# Editing a minibinder against a peptidase A2 domain

The target is a peptidase A2 domain-containing protein from Bacteria candidate phyla.

Target sequence: MQYAKFPFTSIGKTYLGTISRPYALIEIGSKHISYWIPAEAIVDTGADYTLFPRNYADLLNVNLNIECKPDTTLGVGGSETIYLCKNLVKIKIGQWQKIVPVGFLERNDVPLLLGRLGCLEVFRLLFNNQITYFDGEK

Starting binder: QKLSFEQLKNIILKGMKAKFRQFLRQKGLSDEEIDKELDEFAEEFRELMREYEESHGVSEELDPSTAQEVLEELLELAKELLERFKRRFQ

Predicted starting complex, target first:
Amino acid sequence: MQYAKFPFTSIGKTYLGTISRPYALIEIGSKHISYWIPAEAIVDTGADYTLFPRNYADLLNVNLNIECKPDTTLGVGGSETIYLCKNLVKIKIGQWQKIVPVGFLERNDVPLLLGRLGCLEVFRLLFNNQITYFDGEK
Amino acid sequence: QKLSFEQLKNIILKGMKAKFRQFLRQKGLSDEEIDKELDEFAEEFRELMREYEESHGVSEELDPSTAQEVLEELLELAKELLERFKRRFQ
């Protein structure tokens, strides 16, 4: 079963050529809201966790101090605090919909990332000819 | 931290533009045509938000309960605008 597919999105030209990113169009919700927020997230198999900017906790009505556990994450730019949240955040990717464990970062100047845990690793995920395929097992 | 009305607008616009881009790519538009349509959509969205802000007297910073009501209303307005734009390609 194919849940979704998304062409890469061009973000510009560089000396090395045109850069295109594997963006997925998703919808984000939580147990605390009745609506869905459309968003783009980068498909990042190098990320352990699905990661959101800090202000998405407010949009989703998630209380970081009560409902999440602080931890530290290491990225290319160094370490930073992350708030790990399980059993609250919902993600739609095409016909696929599940509660996904996520981390909220302290800052807002970051892209949304889809990571492996409870998310990317549950798919037959394929990058092919600048299209990302989100397939399930038959 | 509390959400500002400007932050809500930017987040909603970004998500709605992503939905419209996907639709337009499925309709076979070129990247240049898509960029033009996205710019027009964004312009109309910002005007709609200006009208909303004027008619509702929205403060720049929103308390949590007000922010949720505003977000839900803005999402509905944005969805209606998106459907109006998509109909131009029926």

All structures and outcomes here are computed predictions, and none has been confirmed by experiment.

## Around target N55, L59 and Y35

How does the starting binder, the first reference, respond to L3→I, I11→V and L75→M? Predicted affinity decreases sharply. Binder I3 loses target L59, and M75 leaves target Y35 for P38, while V11 still meets target Y56 and L59. Binder R21 also loses its salt bridge to target E40. No single edit can be blamed, and none is kept.

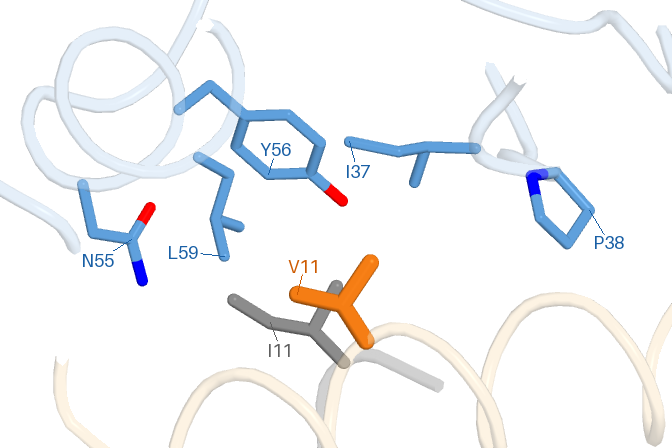
Binder I11→V near target N55, Y56 and L59, with the old side chain gray, the new one orange and target residues blue. Throughout, dashed lines are the polar contacts of just the one model drawn; the text goes by what most predictions agree on, which may be fewer bonds.

What happens with L3→I, Q7→D and D31→Q? The candidate ranks better and becomes the reference. This time binder I3 holds both target D58 and L59, and binder L8 also reaches L59, perhaps burying more nonpolar surface. Position 7 still only grazes target N55, and position 31 has no lasting contact, so the source of the gain is unclear.

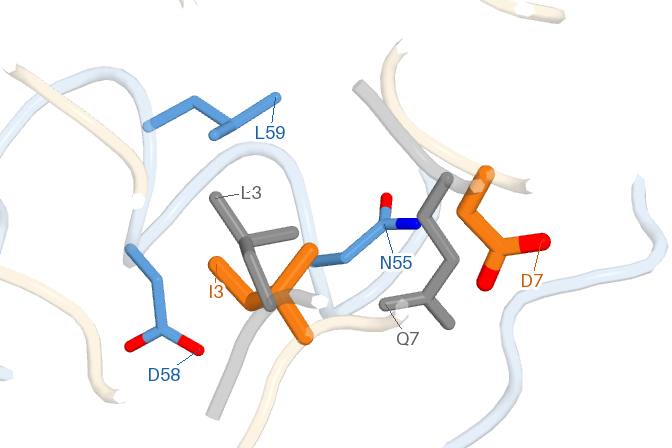
Binder L3→I and Q7→D beside target N55, D58 and L59.

What does L71→V do alone, in the binder's third helix? It is predicted to improve binding and is carried forward. Valine gives up target I37 but keeps Y35 and L59. Binder D7 now hydrogen-bonds to target N55, which binder I11 also reaches. The shorter side chain may let the first helix settle closer.

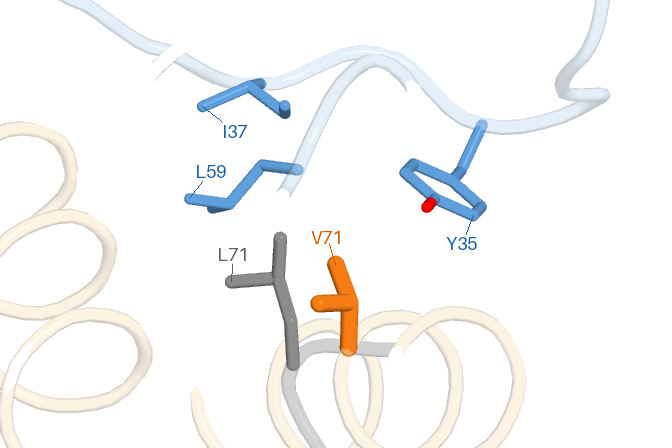
Binder L71→V with target Y35, I37 and L59.

How do D7→S, E33→I and Q68→F fare? They are computed to be unfavorable and are dropped. Binder S7 keeps the hydrogen bond to target N55 but loses the packing, and binder position 33 stays off the interface. F68 rests against target Y35 and N61, but its ring cannot make glutamine's hydrogen bonds to N61 and the target H32 backbone, a plausible cost.

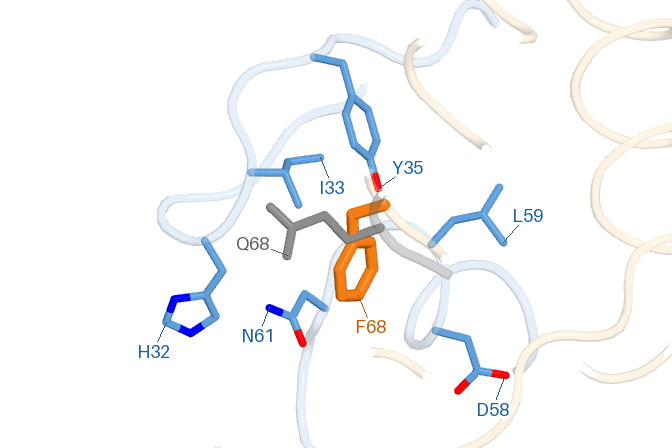
Binder Q68→F near target H32, I33, Y35 and N61.

## From target E40 to Y35

What follows from G15→A, A18→K and K19→Y in the first helix? The candidate ranks far worse. Binder A15 presses against target P38 and A39, which glycine only skims, and Y19 retains target L25 and P38. K18 hydrogen-bonds to target T9 and forms a salt bridge with E40, while binder R21 loses its own. Crowding may outweigh the new contacts.

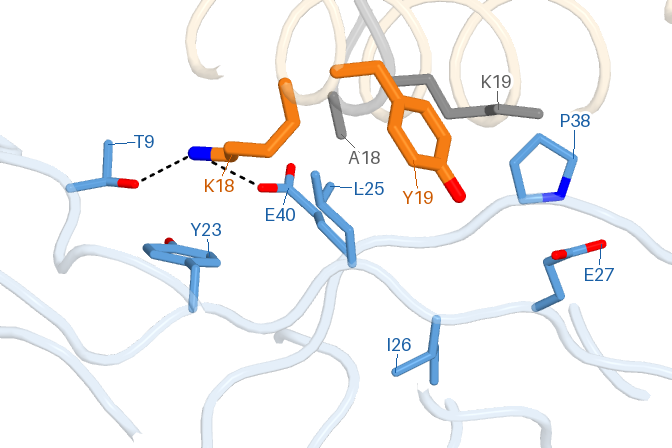
Binder A18→K and K19→Y among target T9, L25, P38 and E40.

What about G15→A with A18→E and V71→R? Predicted affinity falls steeply, and the binder adopts a different pose. Its A15 now meets target L59, and E18 leaves target E40 to brush Y35. R71 trades nonpolar contacts for a salt bridge to target E40 and hydrogen bonds to Y56 and the P38 backbone. Charge repulsion at 18, or a charge in the nonpolar site at 71, could drive the shift.

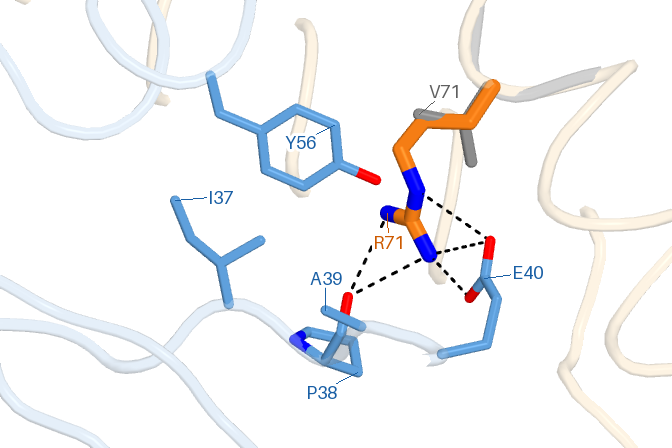
Binder V71→R near target P38, E40 and Y56, with the old binder laid onto the new pose.

How do R25→Q, S59→K and V71→L compare with the reference? They are predicted to impair binding. Binder Q25 loses arginine's hydrogen bond to the target F8 backbone and most contact with P7, while binder position 59 stays clear of the target. L71 regains target I37, but binder D7 and I11 lose target N55, reversing the earlier gain and supporting valine at 71.

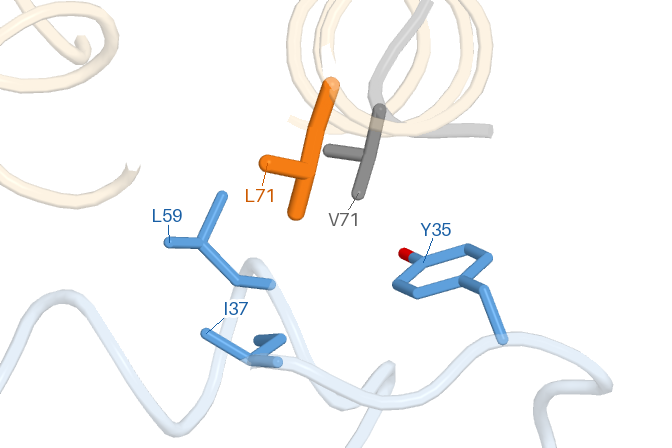
Binder V71→L with target Y35, I37 and L59.

What is the effect of M16→E, R21→D and E72→S? The candidate ranks worse. Binder E16 still touches target P38, but the short S72 hardly reaches target Y35. D21 loses the salt bridge to target E40, as expected when a positive side chain turns negative. Either loss could contribute.

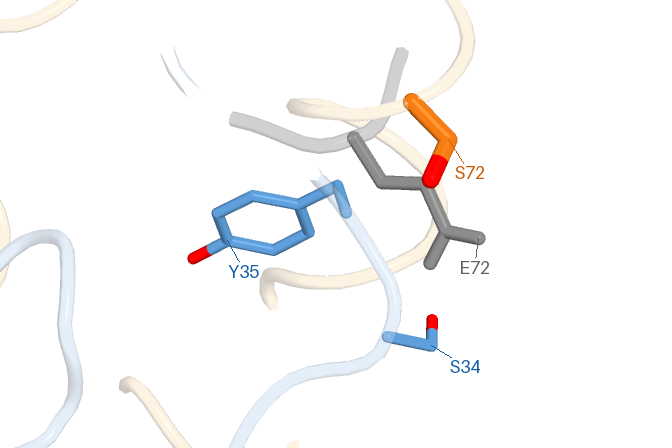
Binder E72→S beside target S34 and Y35.

Where do A18→L, Q22→Y and V71→Y lead? They are computed to be strongly unfavorable. Binder L18 adds target A39, and Y22 exchanges target L25 for F6. Y71 swaps target L59 for I37, and binder D7 and I11 again lose target N55. This echoes leucine at 71, suggesting that bulk there holds the first helix away.

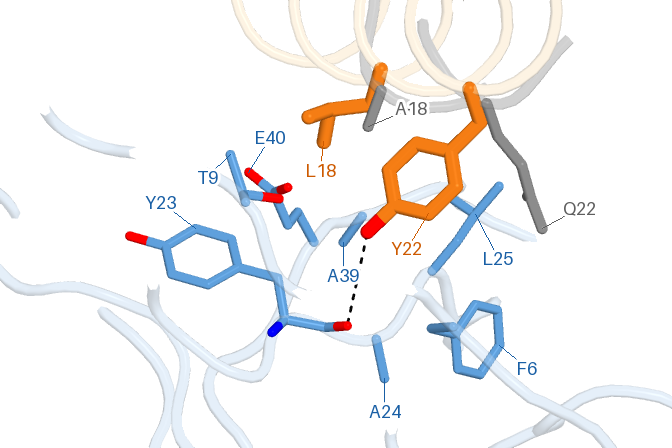
Binder Q22→Y and A18→L near target F6, L25, A39 and E40.

## Along the binder's first helix

What comes of L8→S, K19→A and E72→F? Predicted affinity is essentially unchanged, so the reference stays. Binder S8 nearly loses target L59, A19 keeps target L25 but not P38, and F72 still lies against target Y35. Binder Q22 gains target F6. These positions may be tolerant, or the effects may cancel.

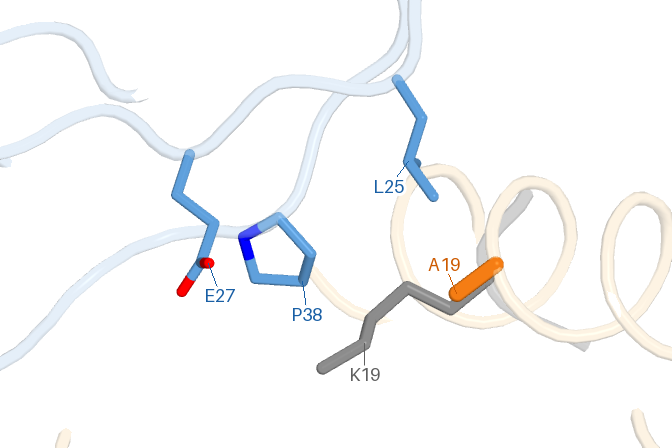
Binder K19→A near target L25, E27 and P38.

And K19→Y by itself? It ranks about the same and is not kept. Tyrosine covers target L25 and P38 as lysine does, adding a hydrogen bond to the I26 backbone. The earlier large drop involving this edit therefore probably owes more to G15→A or A18→K.

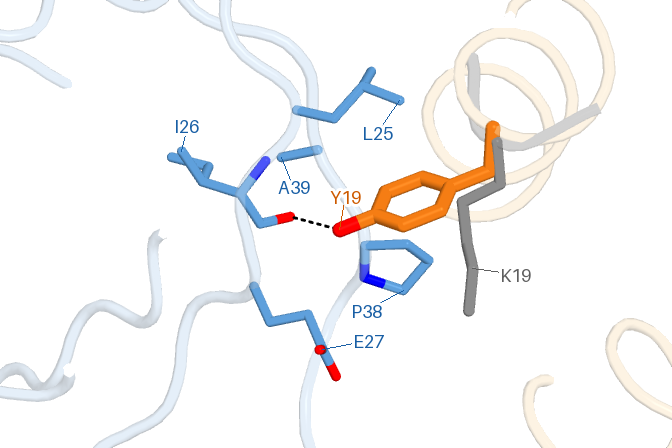
Binder K19→Y with target L25, I26 and P38.

What if I3→V, I11→V and A18→V are combined? Predicted affinity decreases. All keep their target partners, and V18 adds target L25. However, hydrogen bonds disappear between binder D7 and target N55, and between binder R25 and the target F8 backbone. The helix may sit differently, though the responsible edit is unknown.

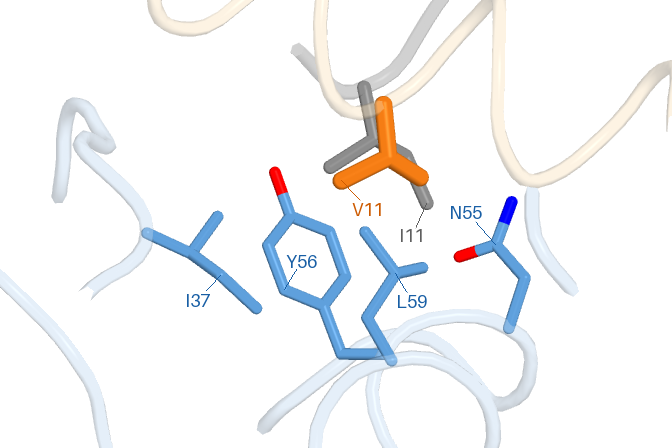
Binder I11→V among target I37, N55, Y56 and L59.

How does I11→M perform alone? It is computed to be neutral and is left out. Methionine meets the same target N55, Y56 and L59. Binder D7 loses N55 while binder L75 gains target I37, so a flexible nonpolar side chain seems an even trade.

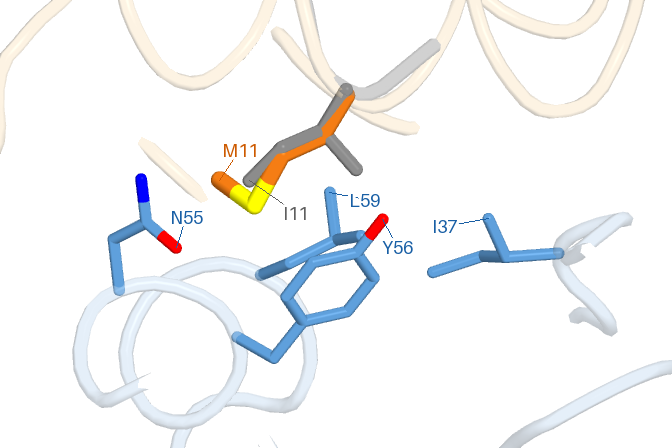
Binder I11→M among target I37, N55, Y56 and L59.

What do L8→I, R21→K and Q22→F bring? They are predicted to improve binding, giving a new reference. Binder I8 retains target L59. K21 keeps the salt bridge to target E40 and adds a hydrogen bond and packing with T9. Where glutamine meets only target L25, F22 spreads across F6, P7, Y23, A24 and L25. A ring suits this largely nonpolar patch, although its contribution is not isolated.

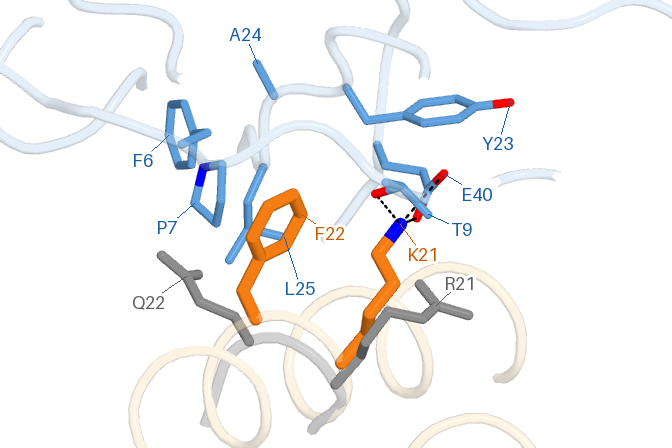
Binder Q22→F and R21→K with target F6, P7, T9, L25 and E40.

## Around the binder's polar contacts

What results from K19→R, F22→Y and E72→K? The ranking hardly moves, and the reference stands. Binder R19 adds a salt bridge to target E27. Y22 hydrogen-bonds to target E40 and the Y23 backbone but loses packing with Y23 and A24. K72 keeps target Y35 while losing the hydrogen bond to S34. Gains and losses may balance.

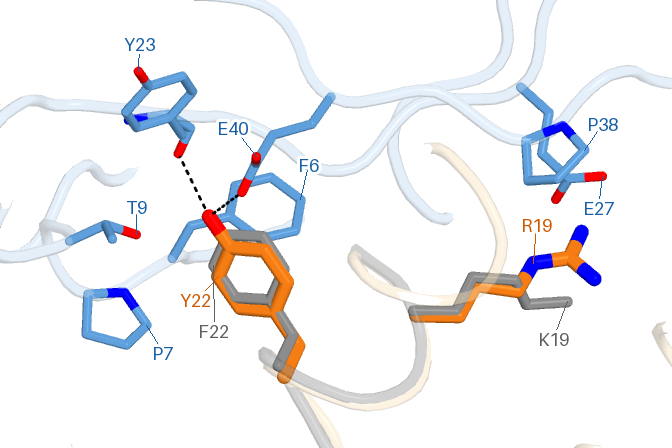
Binder F22→Y and K19→R near target F6, Y23, E27 and E40.

What does K14→I do? Predicted affinity stays level, and the edit is not adopted. Lysine only brushes target Y56 and L112, and isoleucine only brushes Y56. The position seems too peripheral for a nonpolar side chain to bury much surface.

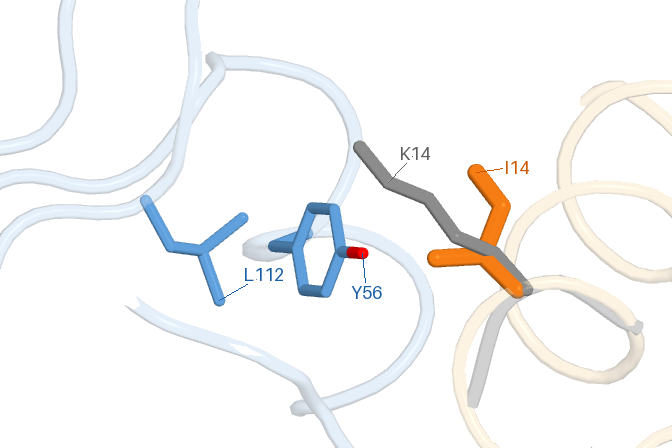
Binder K14→I near target Y56 and L112.

How do A18→L, R25→F and Q68→Y turn out? The candidate ranks worse and is dropped. Binder L18 adds target L25, while binder K21 loses target T9. F25 keeps target P7 but cannot hydrogen-bond to the F8 backbone. Y68 leaves target N61 and scarcely reaches Y35. The larger nonpolar surfaces apparently fail to repay the lost polar contacts.

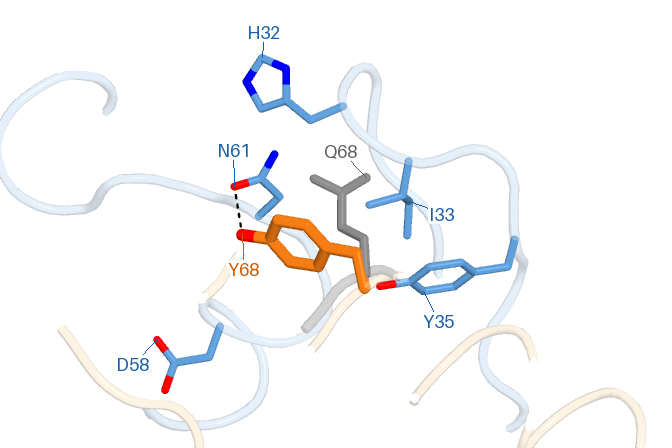
Binder Q68→Y near target Y35, D58 and N61.

## What this target wants

The best design carries L3→I, Q7→D, L8→I, R21→K, Q22→F, D31→Q and L71→V. It ranks far better than the start, with a confidently predicted interface.

Final binder: QKISFEDIKNIILKGMKAKFKFFLRQKGLSQEEIDKELDEFAEEFRELMREYEESHGVSEELDPSTAQEVVEELLELAKELLERFKRRFQ

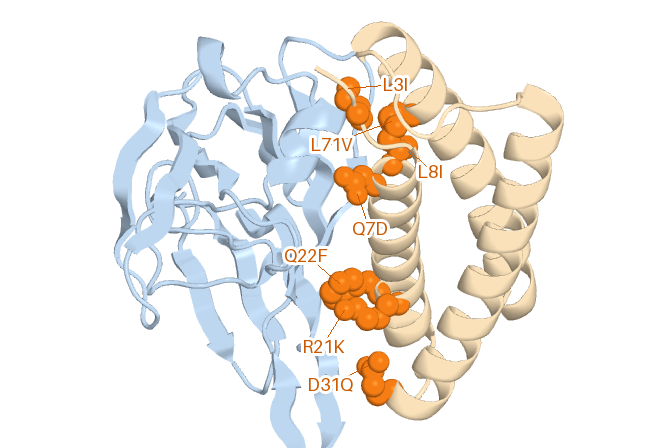
The final complex, with the target pale blue, the binder pale orange and side chains that differ from the start as orange spheres.

The predictions favor nonpolar binder side chains over the target's Y35, Y56 and L59: isoleucine at 8, isoleucine or methionine at 11, leucine at 75 and a compact valine at 71, the only improvement isolated by a single edit. They also favor an aromatic ring at binder 22, against target F6, P7 and L25.

Around these patches, the favored polar pairings are binder K21 with target E40 and T9, binder R25 with the target F8 backbone, and binder D7 beside target N55. Binder positions 14 and 19 appear tolerant.

The predictions discourage bulk or charge at binder 71, an acid at 21, aromatic rings at 68, valine at 11, and anything larger than G15 or A18. Apart from leucine at 71, these warnings come from combined edits and are less certain.